The target was a transglycosylase SLT domain-containing protein from an Actinomycetes bacterium.

Target sequence: MDHITKAVELLGLGFNTSASLEIESGRNVLEQDPLFTLAVIRQESSFIPDAGSHAGAQGLMQIMPATGGSIAKQIGLAGYQDSMLADPGINIQMGTYYLRQQLDNFDQNMVYCLGAYNGGPGAMSGWVSKWGDMDTDEFIENITYLETRDYIKRVMGNYYFYSMLYP

Starting minibinder: SRLAYIVMFKALIALLSGKKPDEKDVEEIRKTARESDRMRRIFLAVFADLLEKGEDPKKRKGIIATAKHSVRQLEAQ

Modelled complex:
Amino acid sequence: MDHITKAVELLGLGFNTSASLEIESGRNVLEQDPLFTLAVIRQESSFIPDAGSHAGAQGLMQIMPATGGSIAKQIGLAGYQDSMLADPGINIQMGTYYLRQQLDNFDQNMVYCLGAYNGGPGAMSGWVSKWGDMDTDEFIENITYLETRDYIKRVMGNYYFYSMLYP
Amino acid sequence: SRLAYIVMFKALIALLSGKKPDEKDVEEIRKTARESDRMRRIFLAVFADLLEKGEDPKKRKGIIATAKHSVRQLEAQ
Repeated sequence: MDHITKAVELLGLGFNTSASLEIESGRNVLEQDPLFTLAVIRQESSFIPDAGSHAGAQGLMQIMPATGGSIAKQIGLAGYQDSMLADPGINIQMGTYYLRQQLDNFDQNMVYCLGAYNGGPGAMSGWVSKWGDMDTDEFIENITYLETRDYIKRVMGNYYFYSMLYP
Repeated sequence: SRLAYIVMFKALIALLSGKKPDEKDVEEIRKTARESDRMRRIFLAVFADLLEKGEDPKKRKGIIATAKHSVRQLEAQ
């Protein structure tokens, strides 16, 4: 089924023939750009609420149980059990809280936030101390943990796809 | 704009739930899309991707939960 055609017909979204692609180079905070949250969830679980990883990450935002327990204490989620990570609302509440922490820890830098989210904030701090003066593309290529390097590229790709930001 | 994202997600929730989107939300989507090519492209990318993924019942549940969270977050600020 052609979902683009269906969306255009249902919502009356036509092509704008005078359109030009605008490139937005600014940094966005999570609360002001919901497309970042979509981009993360798309990569983590493809929107499957009970997704699991071999390493034990769970749910829409692939939260590790230990991280979930810590966040539950911080946000005052009474009666927390790891099985709650399969609940979509709880998982997103906890995952976006954690993502916000990483944005705040790293001056709202999306790339650093993603590296901290996937590879841990300690590892990301070390990489920033070594290579933080580099251009972003060069910085990413120096990340030695290949899973985290690929993760950053994939989520930023999802984000650009949703926001229509192309270099 | 924040309103544009709110109505986009509300329309997405309705469509994935098998319901007709609120006509006021659709009107705002259309108005925004006429006034901003960037927002038109965002709407198309989000709807095309998430309506396609939402054919899978598990993904549909996750997408609806995500959209609802986004609406609550945007309305809070």

Every structure, gain, loss and tie described here was a computational prediction, not a measurement.

## Variant 1: positions 44 and 59

The binder swaps p.Leu44Trp and p.Lys59Asn scored far below the starting design. Leu44 in helix 3 had rested against target Leu13, and Lys59 in helix 4 against target Ile48. The variant could not be placed reliably on the target. Tryptophan may have been too bulky, or asparagine too short and polar.

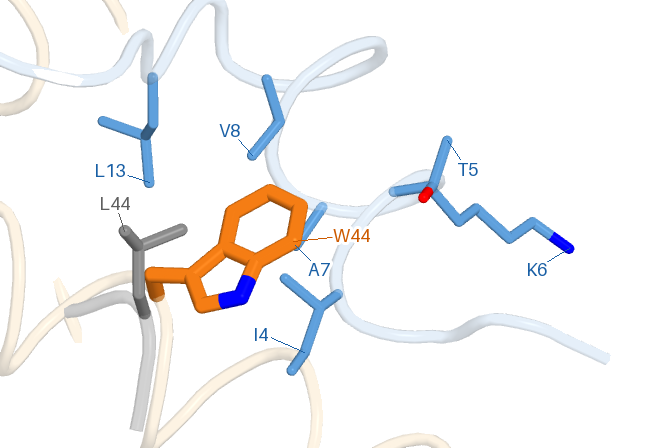
The p.Leu44Trp swap overlaid on the earlier pose near target Ile4, Ala7, Val8 and Leu13, with the old side chain gray, the new one orange and target residues blue. Throughout, dashed lines are the polar contacts of just the one model drawn; the text counts only contacts that most of the models share.

## Variant 2: positions 52 and 74

With p.Glu52Gln and p.Leu74Phe, the design scored far below the current lead, still the starting sequence. Glu52 in helix 3 had made no stable contact, while Leu74 in helix 4 had met target Pro34. No dependable pose emerged, perhaps because a rigid ring fitted poorly there.

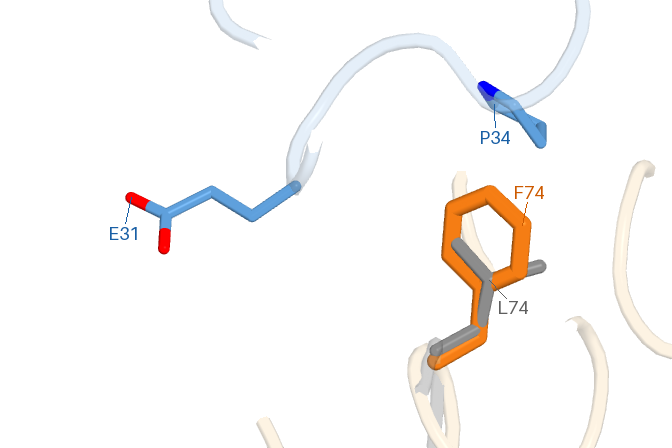
The p.Leu74Phe swap overlaid on the earlier pose beside target Glu31 and Pro34.

## Variant 3: positions 42 and 52

Pairing p.Ile42Asn with p.Glu52Tyr also scored far below the current lead. Binder Ile42 in helix 3 had lain against target Leu35 and Ser163, and asparagine plausibly spoiled that hydrophobic contact. The pose was uncertain, however, and a second setback involving Glu52 left open an indirect role for that residue.

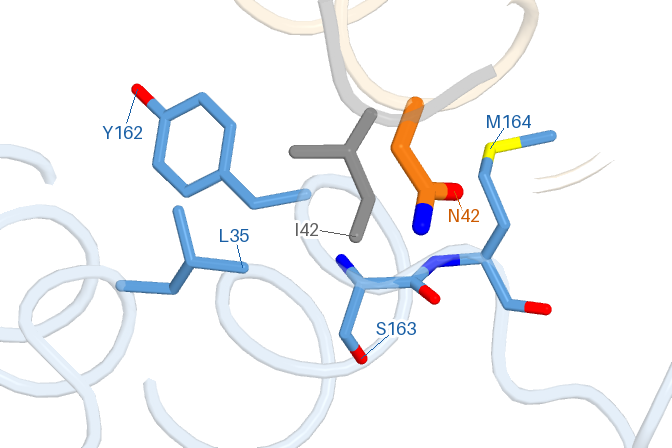
The p.Ile42Asn swap overlaid on the earlier pose near target Leu35, Tyr162, Ser163 and Met164.

## Variant 4: positions 30 and 73

The variant carrying p.Arg30Ile and p.Gln73Asp scored far below the current lead. Arg30 in helix 2 had leaned on target Leu11, a contact isoleucine did not keep. In helix 4, Asp73 traded glutamine's faint contact with target Leu30 and Glu31 for a salt bridge to target Arg100. Binder Lys58 lost its bridge to target Asp50. The new charge pair apparently could not offset the losses.

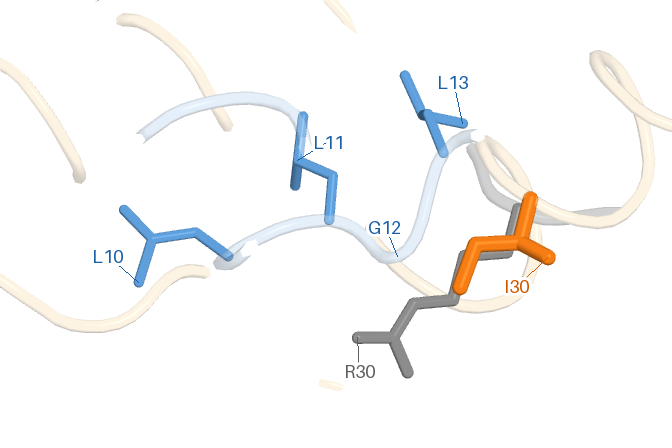
The p.Arg30Ile swap beside target Leu10, Leu11, Gly12 and Leu13.

## Variant 5: positions 49 and 66

Together, p.Asp49Val and p.Thr66Glu scored far below the current lead, leaving no trustworthy pose. Asp49 in helix 3 had formed a salt bridge with target Arg42 and a hydrogen bond with target Tyr162, neither possible for a valine side chain. Thr66 in helix 4 had sat against target Ile41 and Phe47, hydrophobic neighbors likely to disfavor a charge.

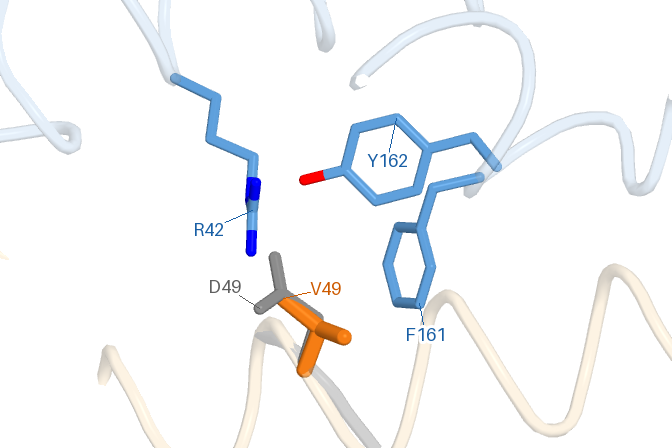
The p.Asp49Val swap overlaid on the earlier pose near target Arg42, Phe161 and Tyr162.

## Variant 6: positions 1 and 43

The swaps p.Ser1Met and p.Phe43Tyr scored above the current lead and were carried forward. At the N-terminus, Met1 grazed target Arg27 and Asn28, where serine had held no contact. Tyr43 in helix 3 kept phenylalanine's contact with target Leu13. Binder Arg2 and Tyr5 gained contact with target Leu30, and binder Arg40 with target Leu13, although the Lys58 bridge disappeared. Broader packing may explain the gain, but neither swap was tested alone.

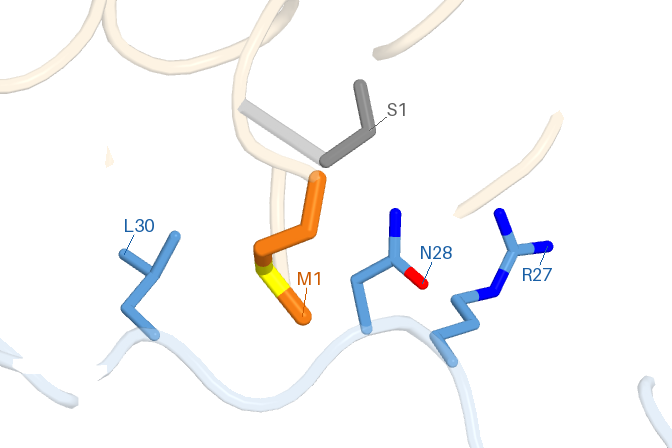
The p.Ser1Met swap near target Arg27, Asn28 and Leu30.

## Variant 7: positions 36 and 47

Adding p.Ser36Ile and p.Phe47Leu gave a variant that scored far below the new lead. Ser36, in a loop, had only skimmed target Ala19 and Glu22. Binder Phe47 in helix 3 had pressed against target Leu11, and the smaller leucine may have left a gap, though the pose was too uncertain to tell.

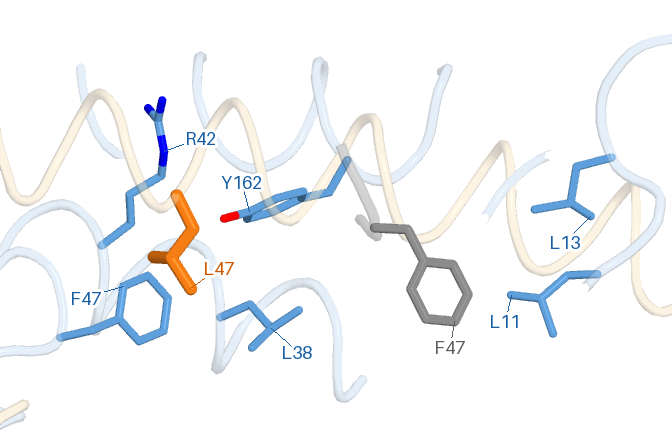
The p.Phe47Leu swap overlaid on the earlier pose among target Leu11, Leu13, Leu38 and Phe47.

## Variant 8: positions 50 and 73

The combination of p.Leu50Phe and p.Gln73Leu scored far below the current lead. Phe50 in helix 3 met target Leu38 and Phe47 as leucine had, and position 73 merely shifted its light touch from target Gln32 to Leu30. Binder Arg38 lost its hydrogen bond to the backbone of target Ser163. These modest changes did not clearly explain so large a drop.

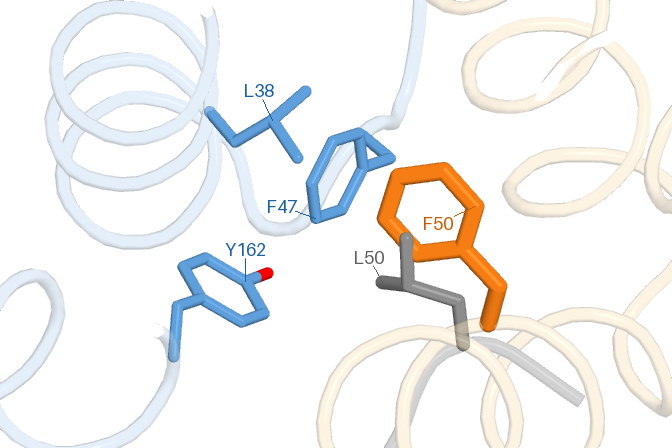
The p.Leu50Phe swap beside target Leu38, Phe47 and Tyr162.

## Variant 9: positions 61 and 70

With p.Lys61Glu and p.Ser70Leu, both in helix 4, the variant scored above the current lead and replaced it. Glu61 kept lysine's contact with target Pro49. Ser70 had lacked a stable partner, whereas Leu70 nestled against target Pro34, Thr37 and Leu38. Binder Lys58 also regained its bridge to target Asp50. Filling that largely hydrophobic patch was a plausible benefit, although the swaps were not separated.

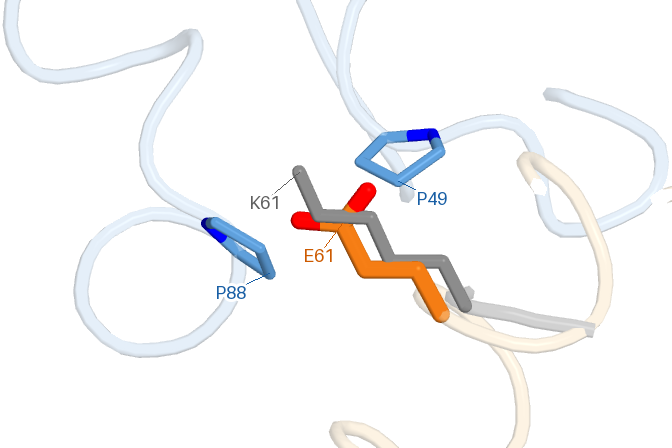
The p.Lys61Glu swap beside target Pro49 and Pro88.

## Variant 10: positions 30 and 50

Introducing p.Arg30Lys and p.Leu50Arg produced a design that scored far below the current lead and had no reliable placement. Lysine preserved the charge at position 30, but not necessarily arginine's fit against target Leu11. Arg50 probably brought an unwelcome charge between target Leu38 and Phe47.

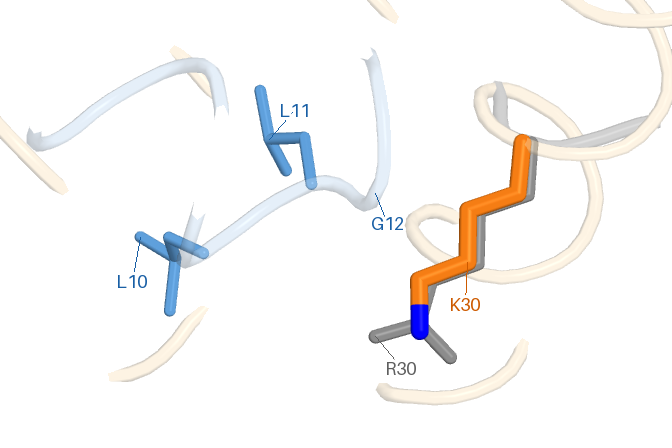
The p.Arg30Lys swap overlaid on the earlier pose near target Leu10, Leu11 and Gly12.

## Variant 11: positions 40 and 47

The helix 3 pair p.Arg40Ile and p.Phe47Leu scored far below the current lead. Arg40 had lain along target Leu13 and binder Phe47 against target Leu11. In a shifted pose, Ile40 only brushed target Leu11, and Leu47 target Ala7 and Leu10. Binder Tyr5, Pro21 and Val26 lost contacts with target Leu30, Leu10 and Leu11, respectively. The smaller side chains seemed unable to hold this edge in place.

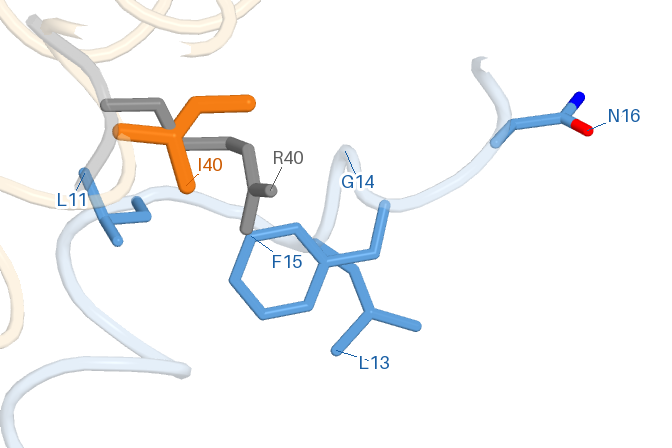
The p.Arg40Ile swap near target Leu11, Leu13 and Phe15.

## Variant 12: positions 45 and 49

A variant with p.Ala45Arg and p.Asp49Leu scored far below the current lead. Arg45 in helix 3 kept alanine's contact with target Phe161, hydrogen-bonded to its backbone and reached target Met164. Leu49 still touched target Arg42 and Tyr162, but without aspartate's salt bridge and hydrogen bond. Binder Val46 lost target Tyr162, while binder Lys59 gained a hydrogen bond to target Ser46. As in variant 5, removing aspartate's polar links was a likely cost.

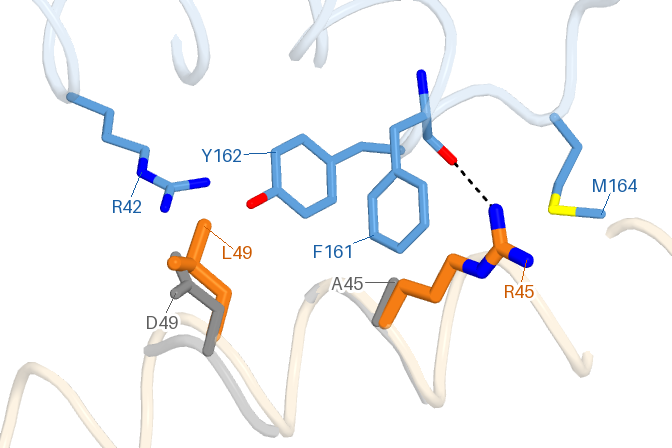
The p.Asp49Leu and p.Ala45Arg swaps near target Arg42, Phe161, Tyr162 and Met164.

## Variant 13: positions 9 and 51

The swaps p.Phe9Ser and p.Leu51Asn scored far below the current lead. Phe9 in helix 1 had covered target Pro34 and Leu38, and Leu51 in helix 3 had met target His3. No credible pose remained. Small polar replacements presumably stripped away hydrophobic surface, and may also have loosened the binder's fold.

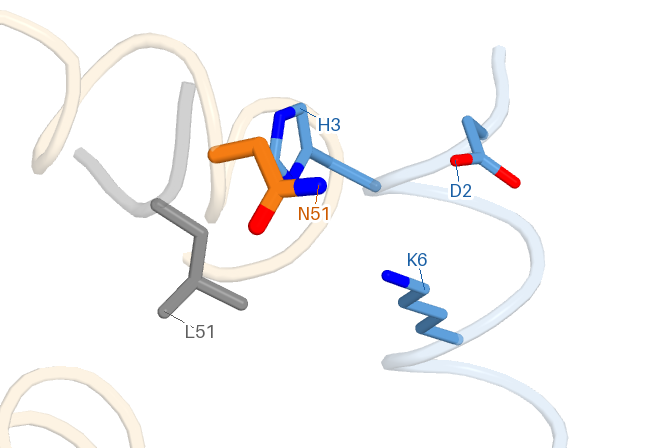
The p.Leu51Asn swap overlaid on the earlier pose near target Asp2, His3 and Lys6.

## Variant 14: positions 38 and 69

Combining p.Arg38His and p.His69Glu scored about level with the current lead, which stayed. Arg38 in helix 3 had hydrogen-bonded to the target Ser163 backbone and contacted target Leu165, both of which histidine only grazed. In helix 4, Glu69 kept target Ile92 but lost histidine's contact with target Gln93 and hydrogen bond to target Thr96. Binder Gln73 picked up a bond to that threonine, possibly compensating.

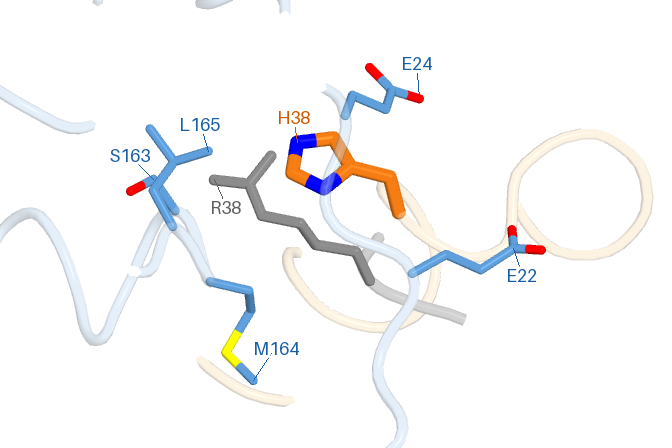
The p.Arg38His swap near target Glu22, Ser163, Met164 and Leu165.

## Variant 15: positions 2 and 59

The p.Arg2Gly and p.Lys59Val variant scored roughly even with the current lead and was not kept. Arg2 in helix 1 had no lasting contact in this lead, and glycine just skimmed target Leu30. Val59 replaced lysine's packing against target Ile48 with light touches on target Ser46, Phe47 and Ile48, while binder Lys53 lost target Phe47. Neither swapped residue appeared essential.

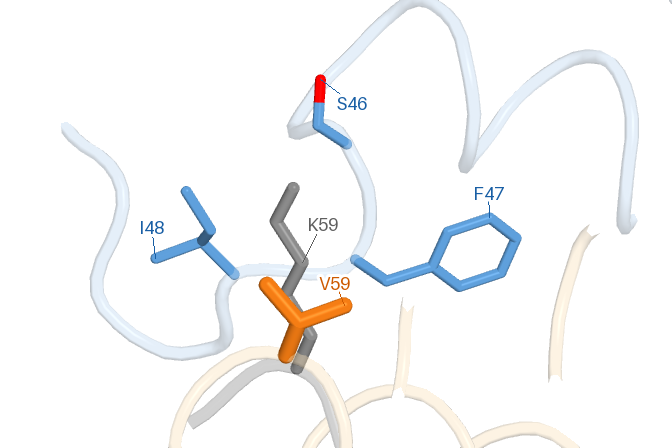
The p.Lys59Val swap beside target Ser46, Phe47 and Ile48.

## Variant 16: positions 50 and 61

With p.Leu50Gln and p.Glu61Gln, the design scored far below the current lead. Leu50 had contacted target Leu38 and Phe47, and Glu61 target Pro49. The binder adopted a different pose in which neither glutamine held a contact. Losing the hydrophobic leucine was the likelier cause, since position 61 had accommodated both lysine and glutamate.

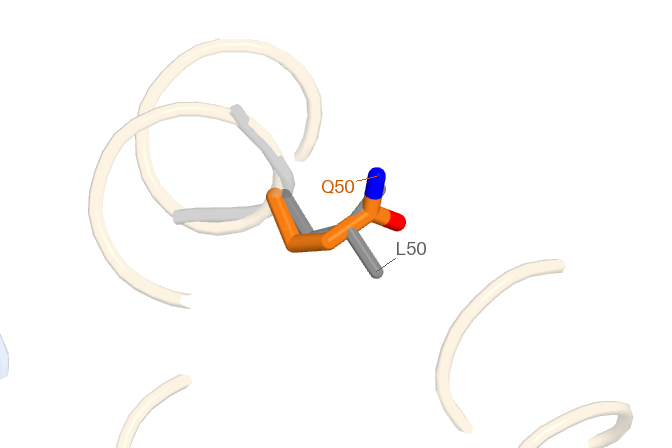
The p.Leu50Gln swap with the old binder overlaid on the new pose, where no target residue lay close enough to draw.

## What the predictions favored

Variant 9 was the best design, combining p.Ser1Met, p.Phe43Tyr, p.Lys61Glu and p.Ser70Leu. It scored far above the start, with a confidently predicted interface.

Final sequence: MRLAYIVMFKALIALLSGKKPDEKDVEEIRKTARESDRMRRIYLAVFADLLEKGEDPKKREGIIATAKHLVRQLEAQ

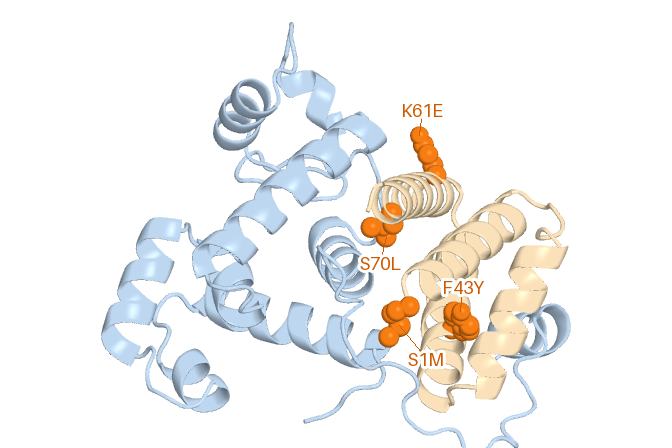
The final complex, with the target pale blue, the binder pale orange and side chains differing from the start as orange spheres.

The predictions favored hydrophobic coverage of target Pro34, Leu35, Leu38 and Phe47, supplied by binder Tyr5, Phe9, Ile42, Val46, Leu50 and Leu70. Position 50 seemed to need leucine's size and character, since variants with aromatic, charged or polar replacements all dropped. Around target Leu11 and Leu13, the favored designs kept long arginines at binder positions 30 and 40, aromatic rings at 43 and 47, and leucine at 44. The main polar anchor appeared to be binder Asp49, pairing with target Arg42 and Tyr162. Binder positions 2, 38, 59 and 69 tolerated some change.

Because swaps came in pairs, these preferences remained inferences. The predictions argued against putting polar or charged groups on the hydrophobic patches, shrinking binder Phe47, or giving up Asp49, even for new contacts elsewhere.